User: How can a small helical binder cover a patch of greasy side chains while also satisfying the polar backbone of the loops around it? That is the problem at this site on an exonuclease domain-containing protein.

The target, possibly one domain of the protein, is: MSDIVFLDTETLGTEIDSPIWELAAIRRHADGSETPLHIFIDHEPEPWMSNPKFPDRFKDDYRARYRTDNSLTRSDAAGVLKNFLTGRPHLVGAVTNFDTERIAHQLFRPKGIGEVWNYHLIEIENQIVGYLRAVSELMSPFAVFGHKSVDELLPLPWNSNDLSRAIGVDPDEYDRHTAMGDVRRVMAQYDAIHGGNR

The starting 87-residue minibinder is: DELYEEVLKELEKMGNEEAVEALKLLQKQRERVAKRGKKSLVDEMKREALKRPLEILDEMVKNGASKEEIEEFAKALKKWLEIIKDI

Predicted complex (target, then binder):
């Protein structure tokens, strides 16, 4: 199996130019070993920290955790991440295109770096719903009448915590809204649906 | 688990080794899921699904199903248990 990389970013908002300030990743090698990456990235915090639409809980988390004395320039972060992604691995994340679009826009495109990951992104919440539907079908030959469908139990728009709990991964066991905590939660979700130890 | 023991004894008296094996495998998975408790939707779905085969075997025995009918069900049950083993 090729390497896969679990990746998450923290940003100062949801726009394409809302700065990435924290990036975490864990590369899982074919032999099962894991290599971590955890960096803070230089950026200008305004105007995003003054934006009333950016929720206070995210502003407070940023103020508590961002380390200006231990951060890389965007140029250095791009180089570090490019090297970490050698071999174009598949990325795994929650809403993975959010992270790849911002990484490409803010870090790679300004340096002339092309796509360094496999084209097939793995979005974990989509995989969870597909897994739950497959499990429901596998159980149906012996299931007793009257069960609600997966769509009725977990309707759009999906609640990330509800999806996680449905497959037995308690989101409260992880450092919520930290980049590395979110990476480790996604790893647990991936392993739960791909036959990891239960 | 009085029903499990009752059905096991009847299958043993019939000499239905295929069904005895299937029932023992079923019970092991039922016990394993029970030890997890009700932690997730997946666990709930599996726990509910694992209740039915024991009831079906009990009904087959009580209604006088042939040894061959019970063996065919037991073979299908073993295949299903293998498929869901790691869920």
């Amino acid at each position: 199996m090729s390497d896969i990389v679990f990746l998450d970013t923290e940003t100062l908002g949801t726009e394409i130019d809302s700065p990435i300030w924290e990036l975490a990743a864990i590369r899982r090698h074919a032999d099962g070993s894991e290599t971590p990456l955890h960096i803070f990235i230089d950026h200008e915090p305004e105007p995003w920290m003054s934006n009333p639409k950016f929720p206070d809980r995210f502003k407070d988390d940023y103020r508590a955790r961002y380390r200006t004395d231990n951060s890389l320039t965007r140029s250095d972060a791009a180089g570090v991440l490019k090297n970490f992604l050698t071999g174009r691995p598949h990325l795994v994340g929650a809403v993975t295109n959010f992270d790849t679009e911002r990484i490409a826009h803010q870090l790679f495109r300004p340096k002339g770096i092309g796509e360094v990951w496999n084209y097939h992104l793995i979005e974990i919440e989509n995989q969870i719903v597909g897994y739950l539907r497959a499990v429901s079908e596998l159980m149906s030959p012996f299931a007793v009448f009257g069960h609600k469908s997966v769509d009725e139990l977990l309707p759009l728009p999906w609640n990330s915590n509800d999806l996680s709990r449905a497959i037995g991964v308690d989101p409260d066991e992880y450092d919520r809204h930290t980049a590395m905590g979110d990476v480790r939660r996604v790893m647990a979700q991936y392993d739960a649906i791909h036959g990891g130890n239960r | 688990d009085e029903l499990y023991e009752e059905v096991l004894k009847e299958l043993e008296k019939m000499g239905n080794e295929e069904a005895v094996e299937a029932l023992k495998l079923l019970q092991k998975q039922r016990e394993r899921v029970a030890k997890r408790g009700k932690k997730s939707l997946v666990d709930e779905m599996k726990r509910e699904a694992l209740k039915r085969p024991l009831e079906i075997l009990d009904e087959m025995v009580k209604n006088g199903a042939s040894k061959e009918e019970i063996e065919e069900f037991a073979k299908a049950l073993k295949k299903w248990l293998e498929i869901i083993k790691d869920i």

Model: Every effect on binding described here, like every structure, comes from computation rather than experiment. At the start, binder M45, A49, I83, I84 and I87 cover the target helix bearing V135, L138 and M139. Binder R52, P53, I56, F73 and W80 surround target F142, while binder L41 and V42 make backbone hydrogen bonds to target A166. Each round is judged against the incumbent, the best design so far.

User: What is the net effect of the replacement V42R on binding?

Model: No net effect is predicted, so the starting design stays. In the binder's third helix, V42 rests against target I167. Arginine keeps that contact, reaches target Y131, and hydrogen-bonds to N197 and the I167 backbone. Binder R36 also engages target N197, and binder S40 meets target A166. The cost of taking these polar groups out of water may offset the new bonds.

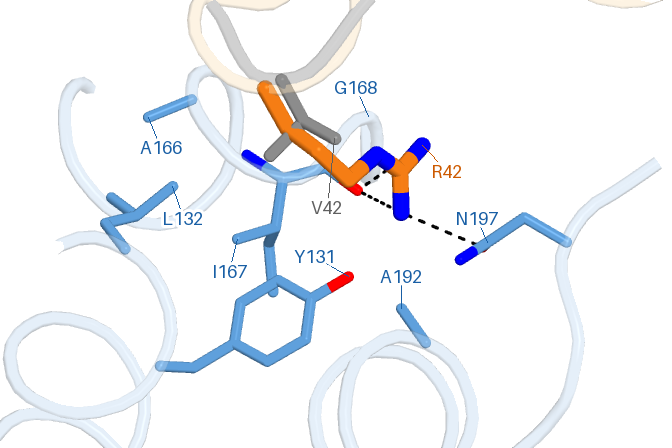
V42R is shown with the old side chain in gray, the new one in orange, and target residues including Y131, I167 and N197 in blue. Only one of the repeated predictions is pictured each time, with dashes for its possible hydrogen bonds; only those that persist from model to model count as bonds in the text.

User: What happens to binding with R36H + I87V?

Model: Predicted binding likely stays put, and neither replacement is kept. Binder R36, in the second helix, only grazes target R198, and histidine finds no lasting partner. At the binder's tip, valine touches target V135 and M139 just as I87 does, so little changes.

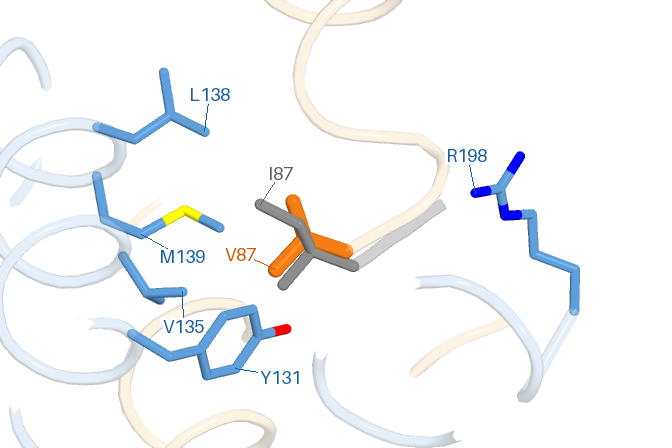
I87V is shown near target Y131, V135, L138 and M139.

User: How does V42R + P53V compare with the incumbent?

Model: It probably outperforms it in modelled binding, and becomes the incumbent. Binder R42 again reaches target Y131, I167 and N197, while binder R36 bonds to the backbone of target N197 and R198. V53 lies against target F142, as the proline does. Since V42R alone makes no difference, P53V appears to help, at least alongside it, perhaps by restoring a backbone NH within the third helix.

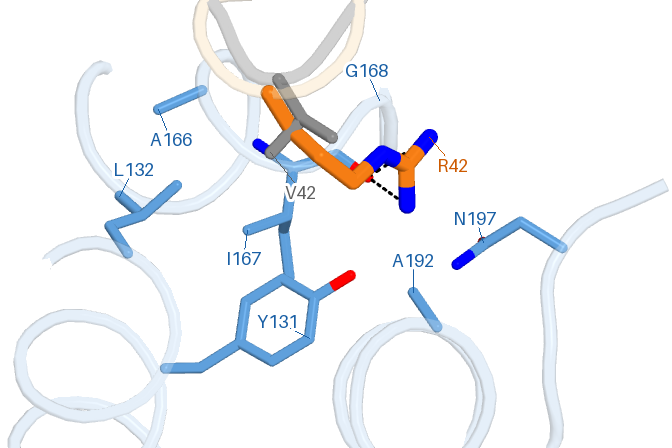
V42R is shown among target Y131, A166, I167 and N197.

User: Does S40L give better affinity than the incumbent has?

Model: No, predicted affinity is far poorer. Binder S40 sits in the loop just before the third helix, touching target A166. The leucine variant cannot be placed reliably, so its contacts are unknown. Serine often caps the start of a helix, and a bulky nonpolar side chain may suit this junction poorly.

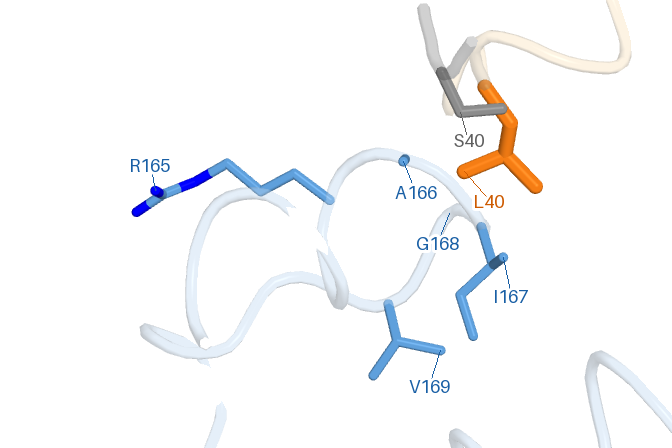
S40L is laid onto the earlier design's pose, beside target R165, A166 and I167.

User: Evaluate the effect of E48S on affinity.

Model: Computed affinity decreases sharply. In the incumbent, E48 on the third helix leans against target F145. With serine, no trustworthy arrangement of the complex emerges. Serine may be too short to reach that target loop, though the contacts cannot explain so large a drop.

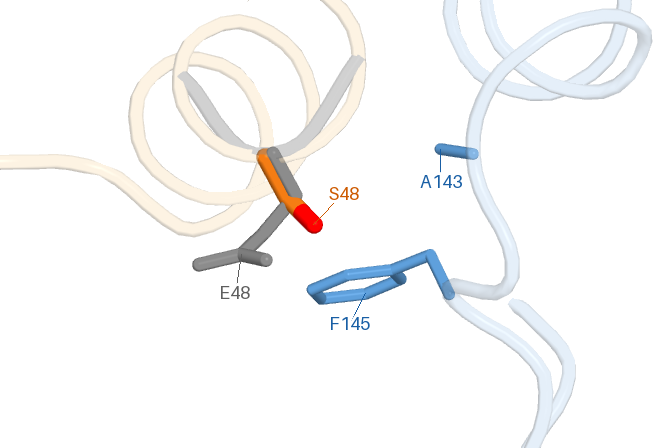
E48S is overlaid on the earlier design's pose, with target A143 and F145.

User: What is the net effect of E48D?

Model: A net loss in predicted binding, so E48 stays. Aspartate keeps the charge but gives up target F145 without finding another partner, and binder R36 loses its bond to the target R198 backbone. In this setting, the shorter acid seems unable to settle against the loop.

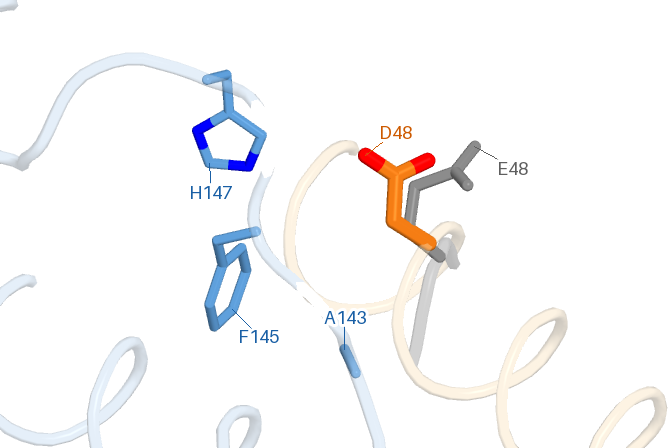
E48D is shown near target A143, F145 and H147.

User: What happens to binding in the R36E variant?

Model: It likely goes down, by a large predicted margin. Binder R36 lies along target N197 and R198 and bonds to their backbone, whereas glutamate holds neither. Binder R42 and D86 also lose contacts around target G196 and N197, although R42 gains a bond to target A192 and binder S40 touches target I167. Glutamate cannot donate hydrogen bonds to backbone carbonyls, which plausibly loosens the target's tail.

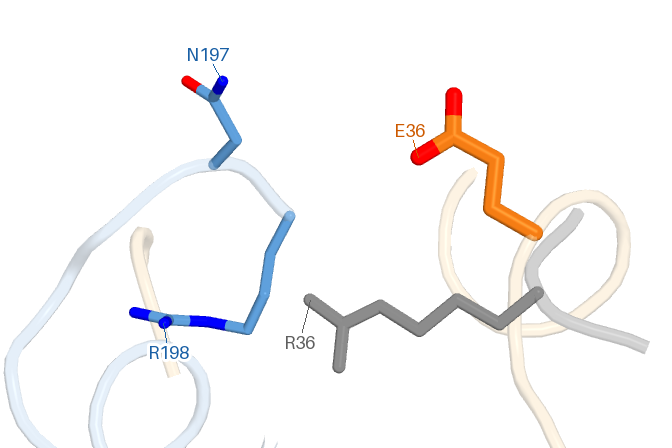
R36E is shown with target N197 and R198.

User: Evaluate K38H against the incumbent.

Model: It probably matches it in computed binding, and is not kept. K38, in a binder loop, forms salt bridges with target D170 and E173, while histidine makes no persistent contact. Those charge pairs may be worth little, as is common where water competes for them.

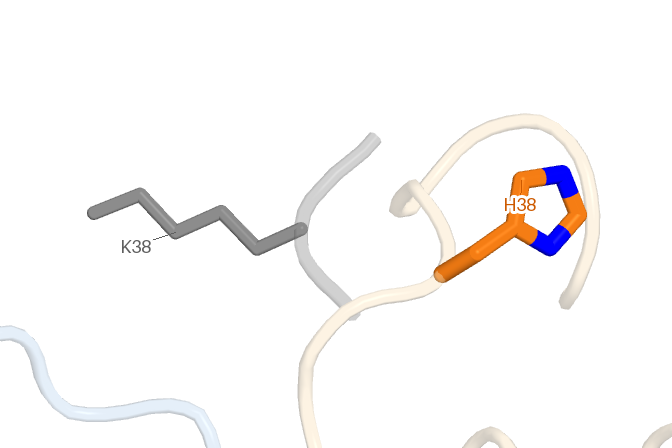
K38H is shown with the old binder laid onto the new pose and no target residue close enough to draw.

User: Does L41Q give better affinity than the incumbent has?

Model: No, poorer affinity is expected. Binder L41, at the start of the third helix, nestles among target F145, L153 and A166. Glutamine retains only A166, including the backbone bond, and binder R36 and D86 lose contacts with the target's tail. A polar amide is presumably a poor partner for phenylalanine and leucine.

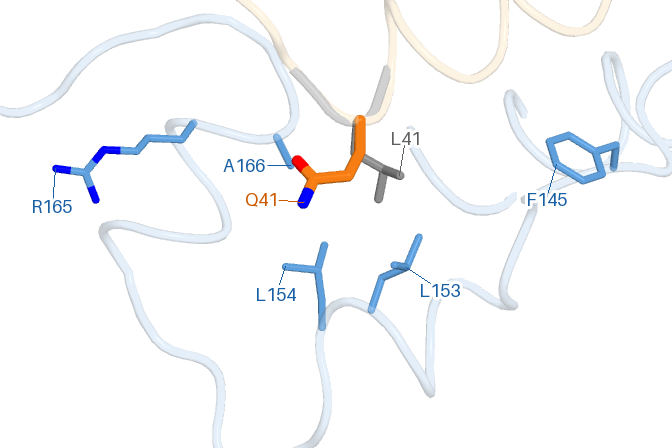
L41Q is shown among target F145, L153 and A166.

User: What effect does E48W have on affinity?

Model: Modelled affinity decreases steeply. Binder E48 touches target F145, but the tryptophan variant has no dependable placement from which to read contacts. Taken with serine and aspartate, this suggests that the position depends on a precise fit to the loop, which extra bulk does not supply.

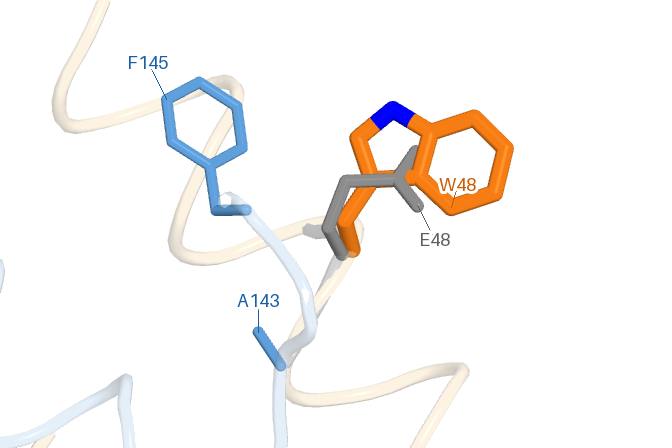
E48W is laid onto the earlier design's pose, near target A143 and F145.

User: What is the net effect of W80E?

Model: A large net loss in predicted binding. W80, in the binder's fourth helix, presses against target F142 and hydrogen-bonds to the backbone of target L138. How the variant would sit is uncertain. Glutamate offers neither the aromatic face nor the ring NH, and would probably bring a charge onto a greasy surface.

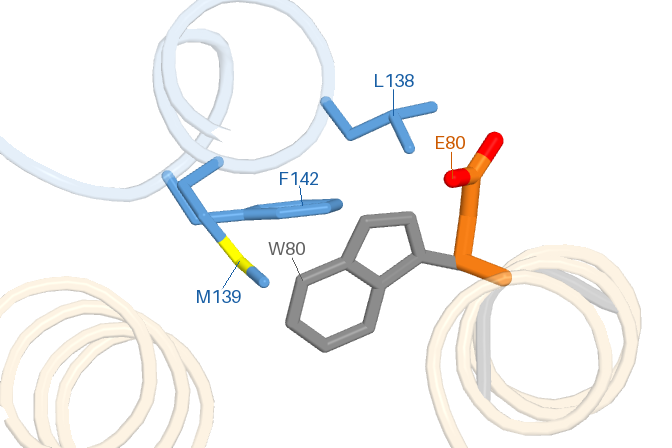
W80E is overlaid on the earlier design's pose, with target L138, M139 and F142.

User: What happens to binding with R52G?

Model: Predicted binding likely goes up, and R52G joins V42R + P53V in the incumbent. Binder R52, in the third helix, rests on target F142, which glycine hardly brushes. The contacts do not explain the gain. Removing a long charged side chain may relieve crowding beside the target loop, enough to outweigh glycine's usual cost in a helix.

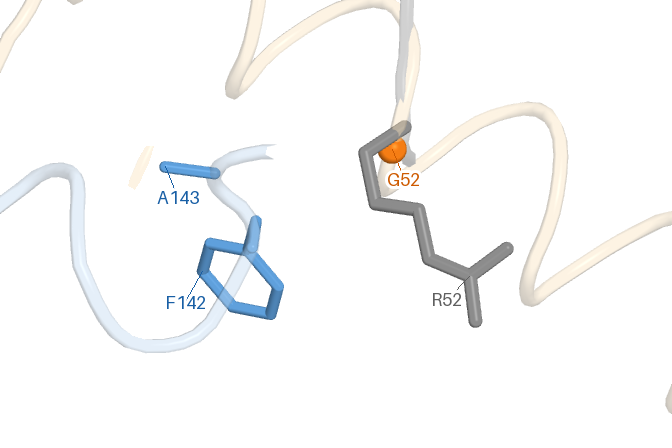
R52G is shown beside target F142 and A143.

User: How does I87L compare with this incumbent?

Model: It probably underperforms it badly in modelled binding. The binder's terminal I87 covers target V135 and M139, whereas leucine keeps V135 but trades M139 for Y131. Binder R36 and R42 lose contacts with target N197, and binder M45 leaves target H147. Since valine retains the original contacts in R36H + I87V, branching close to the backbone may matter here.

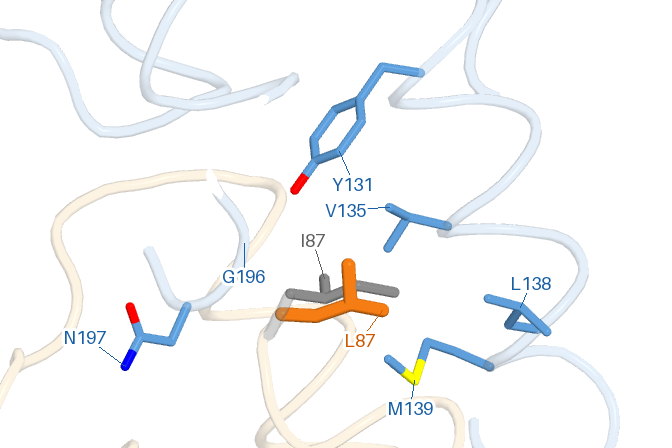
I87L is shown near target Y131, V135, M139 and N197.

User: Does E48D, made with G52 present, give better affinity?

Model: Yes, predicted affinity is better, and this variant becomes the incumbent. With G52 present, binder E48 only skims target F142, A143, V144 and H147. Aspartate tucks against target A143, V144 and F145 and hydrogen-bonds to the backbone of V144, F145 and G146. The same replacement loses ground with R52, so its value depends on position 52. Removing arginine may make room, or free the carboxylate from a competing charge, letting it accept bonds from the loop's NH groups.

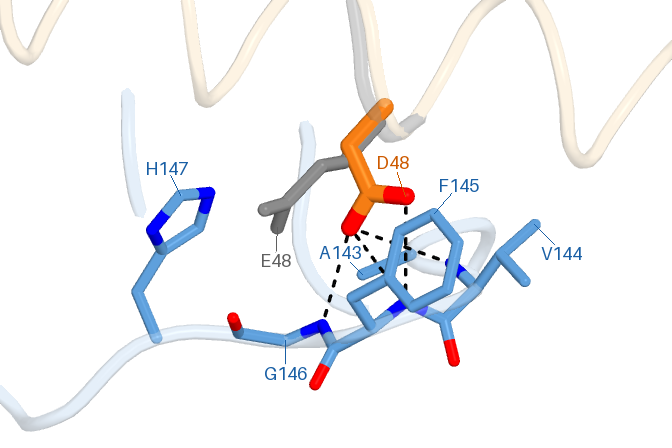
E48D is shown with target A143, V144, F145, G146 and H147.

User: Evaluate the effect of R36K on affinity.

Model: Computed affinity decreases, so R36 stays. Lysine keeps the charge but not arginine's hold on target N197 and R198. Bonds from binder R42 to target N197 and from binder D48 to target G146 also go, as does binder W80's contact with target M139. Arginine's broad array of hydrogen-bond donors seems to matter beyond its charge.

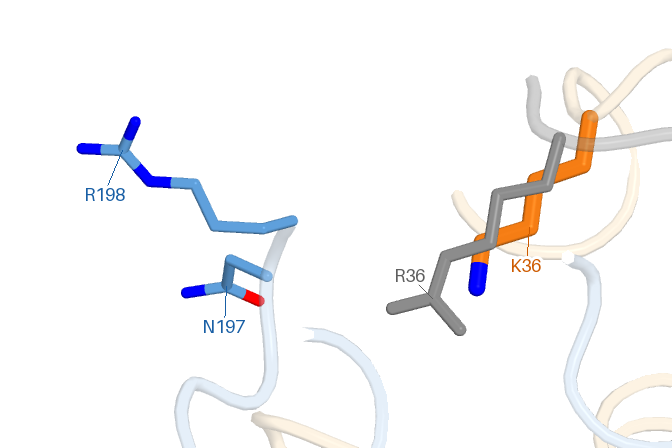
R36K is shown beside target N197 and R198.

User: What is the net effect of E55Y?

Model: No net effect on binding is predicted, and the incumbent stands. Binder E55, in the third helix, scarcely reaches target V144. Tyrosine makes fuller contact with it, but binder R36 lets go of target R198, and the two changes may cancel.

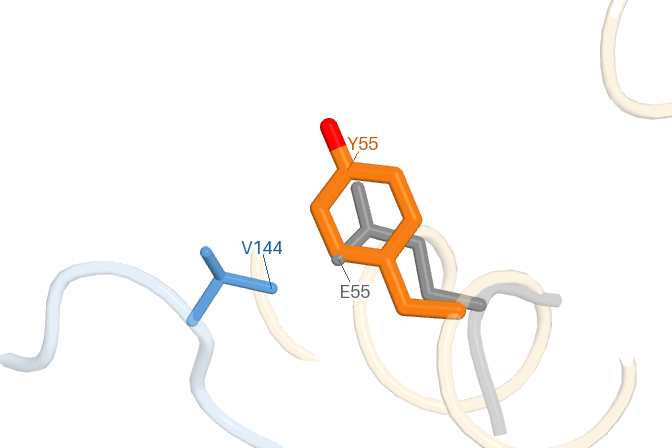
E55Y is shown next to target V144.

User: Which design is best overall?

Model: The one carrying V42R + E48D + R52G + P53V, with a confidently modelled interface and far better predicted binding than the start.

Its sequence is: DELYEEVLKELEKMGNEEAVEALKLLQKQRERVAKRGKKSLRDEMKRDALKGVLEILDEMVKNGASKEEIEEFAKALKKWLEIIKDI

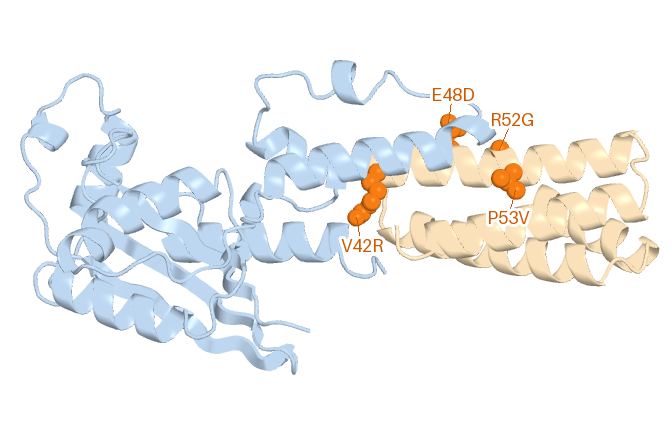
The whole final complex is shown with the target pale blue, the binder pale orange, and the side chains changed by V42R + E48D + R52G + P53V as orange spheres.

User: What does this target want from a binder?

Model: The predictions favor a nonpolar center. Binder M45, A49, I83, I84 and I87 cover target V135, L138 and M139, binder V53 and I56 meet target F142, and binder L41 meets target L153. Binder W80 supplies both an aromatic face and a bond to the target backbone. Several of these positions are never varied, so their role rests on contacts alone.

Around that center, they favor side chains that hydrogen-bond to the target's backbone: arginines at binder 36 and 42 for target I167, N197 and R198, and aspartate at binder 48 for the target loop from V144 to G146, provided glycine replaces binder R52.

They argue against polar replacements at binder 41 and 80, leucine at 40 or 87, serine or tryptophan at 48, and glutamate or lysine at 36. Extra contacts alone need not improve predicted binding, and a replacement's effect can reverse when its neighbor changes.